Designing a Minibinder for the Glycine Cleavage System H Protein

How does a small helical protein recognize a surface that is both greasy and charged? This site on the glycine cleavage system H protein of Deinococcus geothermalis sets valines and a tyrosine beside glutamates and an exposed loop. Covering the nonpolar groups is generally favorable, but carboxylates and backbone atoms that lose their water need new partners.

The target sequence: MQTPPELKYAPSHEWLAPDGTVGISDFAQDQLGDVVYVELPEVGRVVTAGETVAVVESVKTASDIYAPASGTIVAVNEQLSGSPELVNQSPYTDGWLFRLDVTEESGELMDAEAYAAANG

The starting binder, 79 residues long: SLSPAEYPAVYGRKLVNDMERDGANPRILAQAKDALEKIERLAREVLAERSAERAKEKERELIDVFRALLRLIRENNAQ

This is the structural model for those sequences.
Amino acid sequence: MQTPPELKYAPSHEWLAPDGTVGISDFAQDQLGDVVYVELPEVGRVVTAGETVAVVESVKTASDIYAPASGTIVAVNEQLSGSPELVNQSPYTDGWLFRLDVTEESGELMDAEAYAAANG
Amino acid sequence: SLSPAEYPAVYGRKLVNDMERDGANPRILAQAKDALEKIERLAREVLAERSAERAKEKERELIDVFRALLRLIRENNAQ
């Protein structure tokens, strides 16, 4: 299980990068299985930390993705509509979901060490 | 790489083929085949549509049917 140390992690398995990029952890993509559809938010949407902002679907389940921070959606990963498997293959790089212009982080975010301990 | 309209049709076909090969529940398989036919038709309509707004409307319908297909697969697997 990979947990890049520069990211912050939500208990619901979203990661947040310093530049506002959001995705799901390596642990989360493994639990979901093969991702076949990603529902992404509209650019310009204002969101509150903890709000459902995306859905990731596999043939096994559909999982809500919660905003790890309050802010405005400034970008979405357009590649996922034709290549949703990037979420599995590269969860921390090409498999990113959306990017926030962050105004306030969730109070529940963990560093990589705490996240790894909670899911070990 | 596949466009947003092509992916549901191409992958939906694979999913239904796998269901049939694996001996899926016949009633669920029939529903899945009906959904796939609609997905493939909508994909062609999206790709042929010249209006960006009408194409987006058709694409939303296409995605709704694709998600319904995913629910049928999950239903079959729960039996």

All structures here are computed, and the effect of each swap is deduced from how a predictive model rates the interface, with nothing measured.

At the start, the binder's first helix lays Pro4, Tyr7 and Tyr11 across target Val36 and the stretch from Ser81 to Pro84. Its third helix brings Ile63, Arg67, Leu70 and Arg74 to the target's strands and loop. Each candidate is made from, and compared with, the best design so far, called the template.

Q: What happens when we change binder arginine 74 to isoleucine?

A: The candidate ranks worse. Arg74 forms a salt bridge with target Glu57, hydrogen-bonds to the backbone of target Ser58 and Thr61, and rests against Lys60 and Thr61 in that loop. The variant cannot be placed reliably, but isoleucine has neither the charge nor the hydrogen-bond donors, which probably explains the loss.

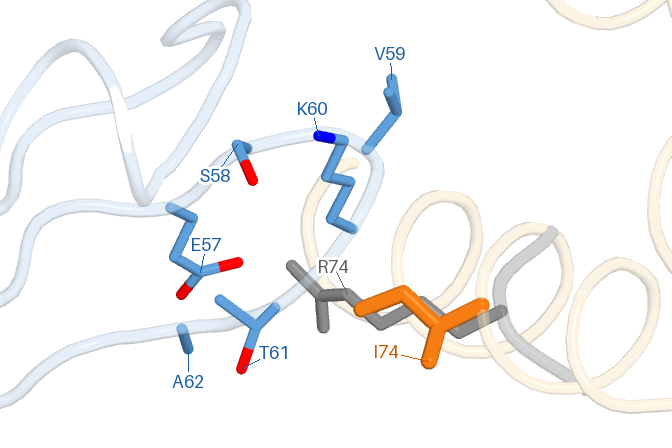
Arginine 74 to isoleucine, with the old side chain gray, the new one orange and target Glu57 through Ala62 blue. In every panel, a dashed line is a polar contact in that particular model; some don't hold up in repeat predictions, and the text doesn't count them.

Q: How about leucine 70 to tryptophan, a turn earlier on the third helix?

A: It scores below the template. Leu70 fits against target Val36 and Glu57, whereas the tryptophan version has no dependable docked position. A bulky indole may be too much for a space that accommodates leucine.

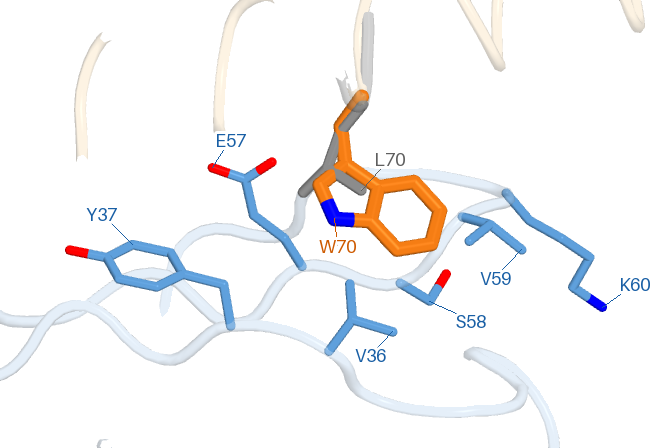
Leucine 70 to tryptophan, overlaid on the earlier pose, with target Val36, Tyr37 and Glu57 through Lys60.

Q: Suppose we reverse a charge on the second helix, arginine 27 to glutamate?

A: The ranking is about the same, and the template stays. Neither side chain keeps up a contact with the target, so the charge here seems to matter little to the interface.

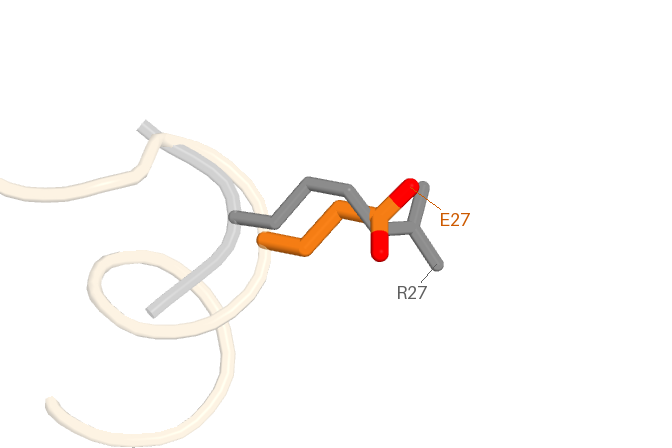
Arginine 27 to glutamate, with no target residue near enough to draw.

Q: What do leucine 2 to histidine, tyrosine 7 to serine and leucine 70 to methionine do together?

A: They underperform in silico. Binder Leu2, in a loop, only grazes target Gly82, but Tyr7 hydrogen-bonds to the backbone of target Val36 and lies against Val36, Gly82 and Pro84. Serine is probably too short to do the same, and methionine may fill Leu70's place less snugly. With the new pose uncertain, we cannot divide the blame.

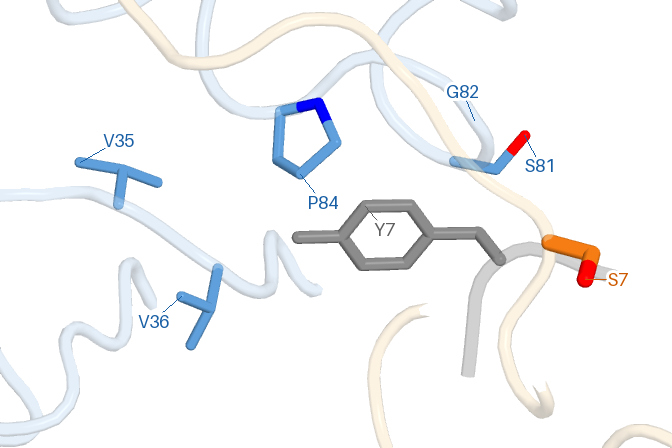
Tyrosine 7 to serine, overlaid on the earlier pose, with target Val35, Val36, Ser81, Gly82 and Pro84.

Q: And tyrosine 7 to glycine, isoleucine 63 to tryptophan and arginine 67 to methionine?

A: This candidate ranks far worse. In the template, binder Ile63 and Arg67 both lean on target Tyr37, and Arg67 pairs with target Glu39 and Glu57. Methionine removes that charge, tryptophan adds bulk, and glycine gives up the Tyr7 ring while tending to loosen a helix. No trustworthy arrangement emerges, and any of these swaps could contribute.

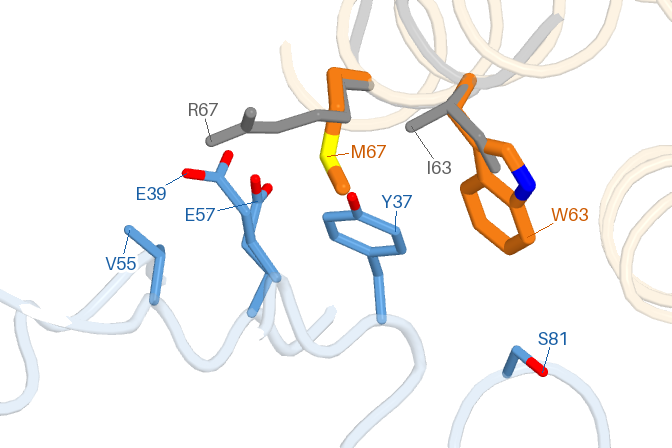
Arginine 67 to methionine and isoleucine 63 to tryptophan, overlaid on the earlier pose, with target Tyr37, Glu39, Val55, Glu57 and Ser81.

Q: What would you expect from proline 8 to phenylalanine, on the first helix?

A: It scores far above the template. Pro8 has no lasting contact, while Phe8 reaches target Tyr37. Elsewhere, binder Arg60 gains a salt bridge to target Glu39, and binder Tyr7 stops pressing on target Val36 but keeps its hydrogen bond. An aromatic partner for Tyr37 is a likely benefit, and removing proline may also steady the helix. Phe8 is carried forward in the new template.

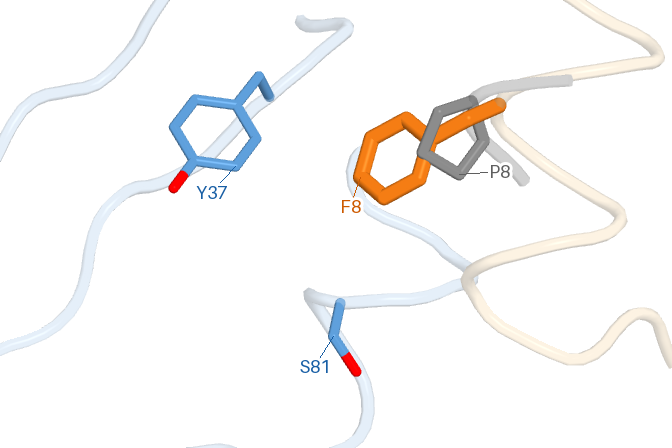
Proline 8 to phenylalanine, with target Tyr37 and Ser81.

Q: Now take arginine 60 to leucine, arginine 67 to alanine and arginine 74 to serine. What follows?

A: The candidate ranks far worse. These third-helix arginines supply the salt bridges to target Glu39 and Glu57, and without them the model finds no convincing placement. Neutral replacements presumably leave the acidic patch unanswered, though each swap's share is unresolved.

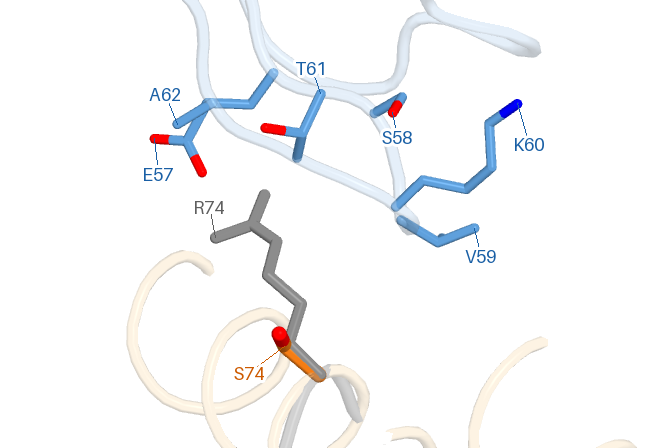
Arginine 74 to serine, overlaid on the earlier pose, with target Glu57 through Ala62.

Q: What about arginine 60 to leucine alone?

A: It scores below the template. The salt bridge to target Glu39 disappears, and Leu60 finds no regular partner. That charge pair appears useful, but the smaller drop suggests that losing it accounts for only part of the previous result.

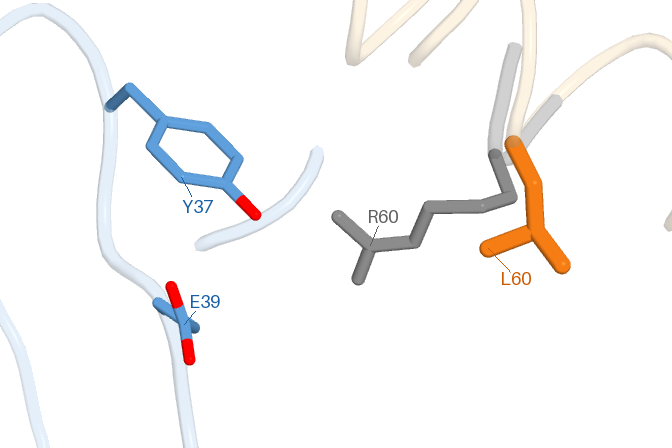
Arginine 60 to leucine, with target Tyr37 and Glu39.

Q: Where does arginine 67 to lysine land?

A: Far below the template. Lys67 still lies against target Tyr37 and pairs with Glu39, but the link to target Glu57 is gone. Binder Arg60 also loses its salt bridge, although Tyr7 settles back onto target Val36. Arginine's broad guanidinium group can apparently span the glutamates in a way that lysine's compact ammonium group cannot.

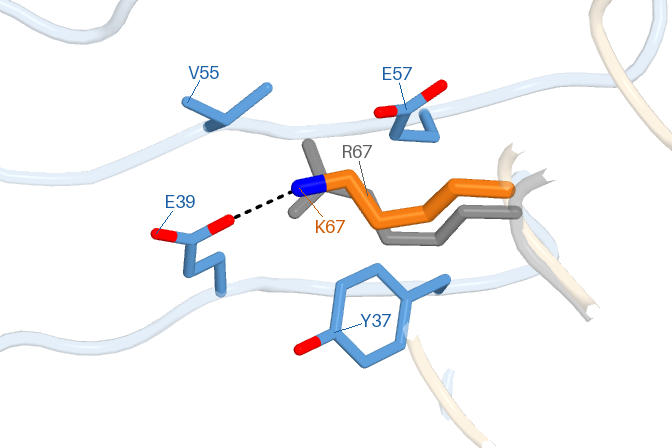
Arginine 67 to lysine, with target Tyr37, Glu39, Val55 and Glu57.

Q: And the same swap farther along, arginine 74 to lysine?

A: This also ranks far worse. Arg74 engages target Glu57 and the backbone of Ser58 and Thr61 at once, while the lysine variant's position is unresolved. Since isoleucine also scores lower here, the site probably favors arginine's combination of charge, reach and hydrogen-bond geometry.

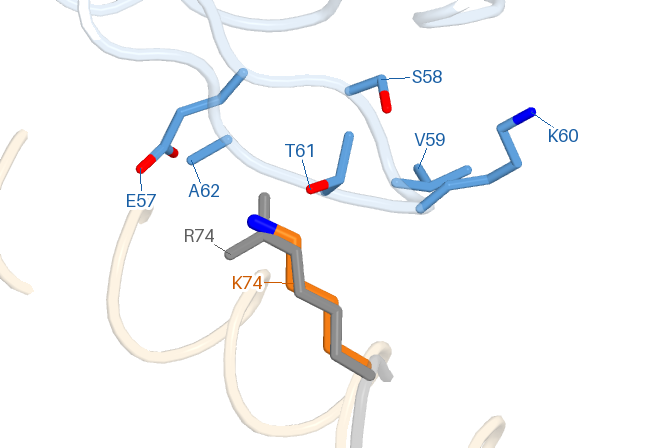
Arginine 74 to lysine, with target Glu57 through Ala62.

Q: How do leucine 15 to arginine, arginine 67 to leucine and arginine 74 to histidine fare?

A: They underperform heavily in silico. Leu15, on the first helix, merely brushes target Val59, while the arginines being replaced hold the target's glutamates. Leucine cannot form a salt bridge, and histidine is short and mostly neutral. A new arginine at 15 does not appear to compensate, though there is no reliable pose to inspect.

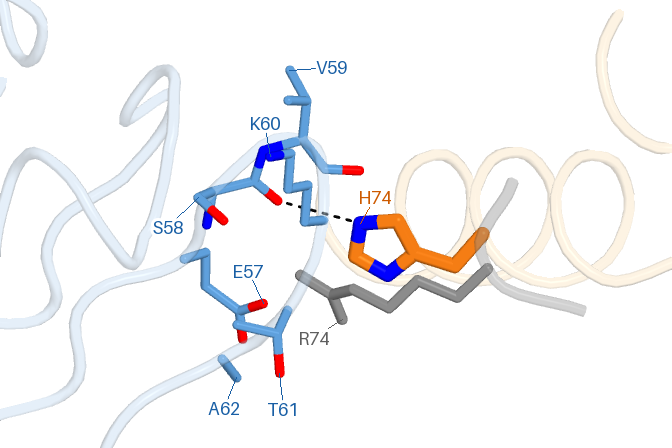
Arginine 74 to histidine, with target Glu57 through Ala62.

Q: What does glutamate 53 to arginine, early in the third helix, do?

A: It ranks about level with the template and is not kept. Neither residue engages the target consistently, which suggests that extra positive charge does little without a partner in reach.

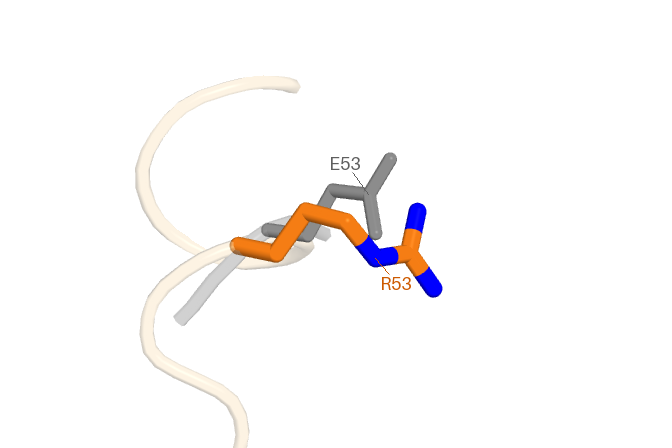
Glutamate 53 to arginine, with no target residue near enough to draw.

Q: Consider tyrosine 7 to methionine, leucine 15 to valine and arginine 60 to tyrosine. Which way does it go?

A: The candidate scores far below the template. Met7 still touches target Pro84 but loses Gly82 and the hydrogen bond to Val36, having no hydroxyl to offer. Val15 gives up the faint contact with target Val59, and Tyr60 loses the salt bridge to Glu39. Binder Arg67 now rests against target Glu57, but the combined losses seem to outweigh that.

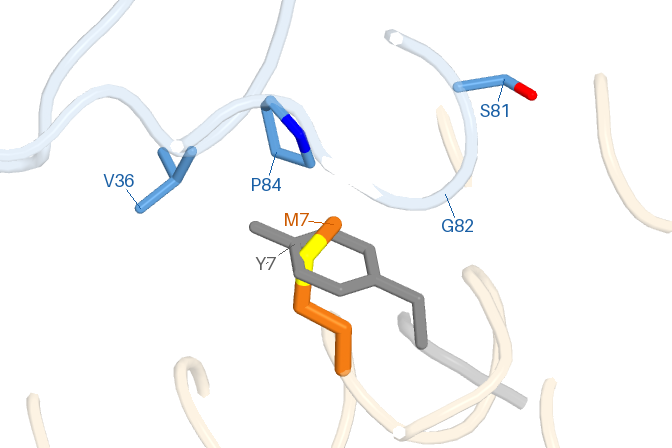
Tyrosine 7 to methionine, with target Val36, Ser81, Gly82 and Pro84.

Q: What of arginine 60 to lysine, isoleucine 63 to phenylalanine and phenylalanine 66 to methionine?

A: Together they rank far worse. In the template, Arg60 pairs with target Glu39, Ile63 meets target Tyr37, and Phe66 skims Val36 and Tyr37. Each swap preserves charge or greasiness, so shape may matter along this helix, but the docking is too uncertain to say where.

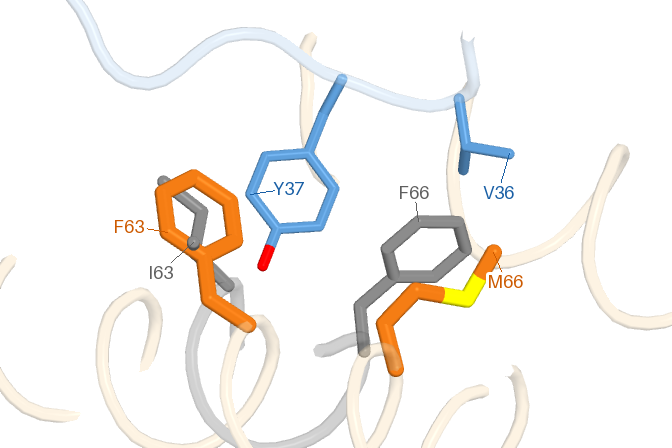
Phenylalanine 66 to methionine and isoleucine 63 to phenylalanine, with target Val36 and Tyr37.

Q: How does phenylalanine 66 to serine do by itself?

A: It underperforms by a wide margin in silico. Ser66 loses the ring's light touch on target Val36 and Tyr37. Binder Arg60 also parts from target Glu39, while Arg67 gains packing against Glu57. So faint a direct contact hardly explains the drop; perhaps Phe66 supports the binder's helices and positions its neighbors.

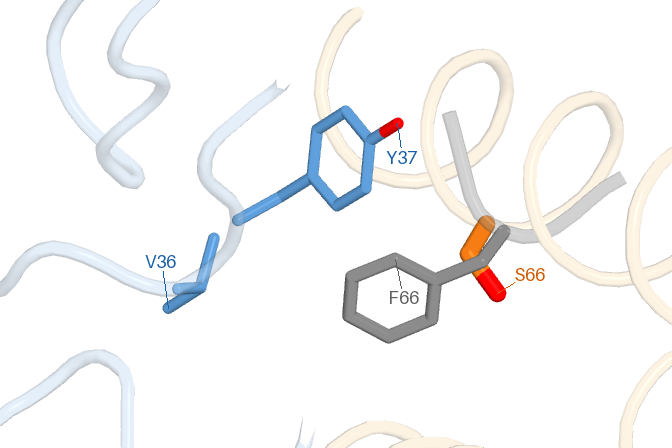
Phenylalanine 66 to serine, with target Val36 and Tyr37.

Q: What comes of tyrosine 11 to methionine, arginine 27 to lysine and glutamate 53 to arginine?

A: The candidate far outperforms the template in silico, and all three swaps are kept. Met11 lies against target Val36, as Tyr11 does in the template, and binder Arg74 gains a contact with target Ala62. Positions 27 and 53 have no stable contact before or after, and the swap at 53 makes little difference alone. A flexible methionine may fit the valine better, but no candidate isolates it, so the gain belongs to the set.

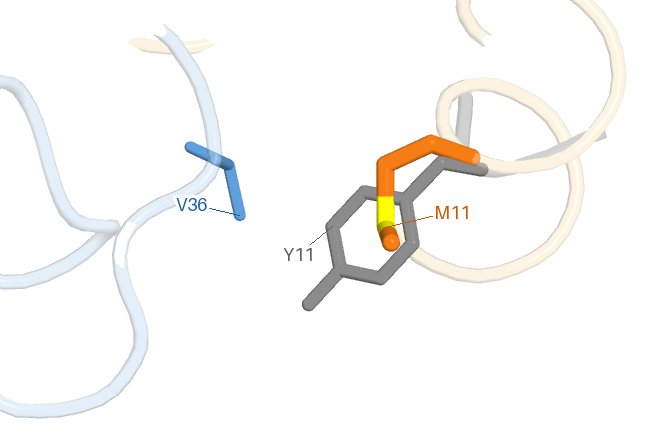
Tyrosine 11 to methionine, with target Val36.

That candidate is the best overall. Carrying Phe8, Met11, Lys27 and Arg53, it ranks far better than the start, and its interface is predicted with confidence.

Its sequence: SLSPAEYFAVMGRKLVNDMERDGANPKILAQAKDALEKIERLAREVLAERSARRAKEKERELIDVFRALLRLIRENNAQ

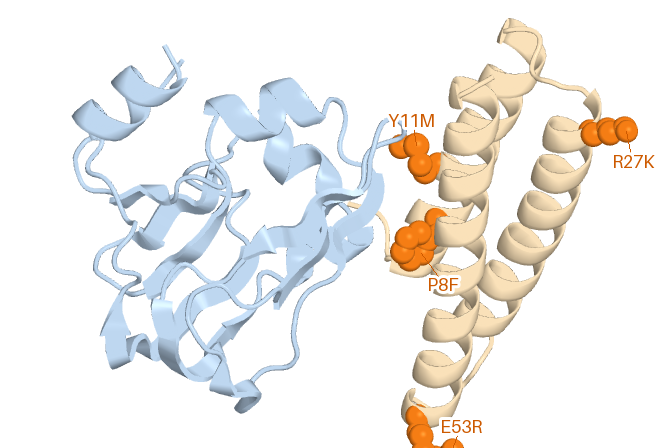
The final complex, with the target pale blue, the binder pale orange and the side chains that differ from the start as orange spheres.

So what does this target want? For its polar side, the predictions favor arginines along the binder's third helix: Arg60 for target Glu39, Arg67 for Glu39 and Glu57, and Arg74 for Glu57 and the loop backbone. They argue against neutral residues at these positions, and against even lysine at 67 or 74.

For the nonpolar side, they favor covering target Tyr37 with binder Phe8 and Ile63, and target Val36 with binder Met11, Phe66 and Leu70. Binder Tyr7 adds a ring against target Gly82 and Pro84 and a hydrogen bond to the Val36 backbone. Binder Pro4 and Ile73, never varied here, meet target Ser81 and Val59 respectively. The predictions discourage tryptophan at 70, serine at 66 and, on the evidence of combined swaps only, replacing Tyr7. Charge reversals away from the interface, made alone, do little for predicted binding.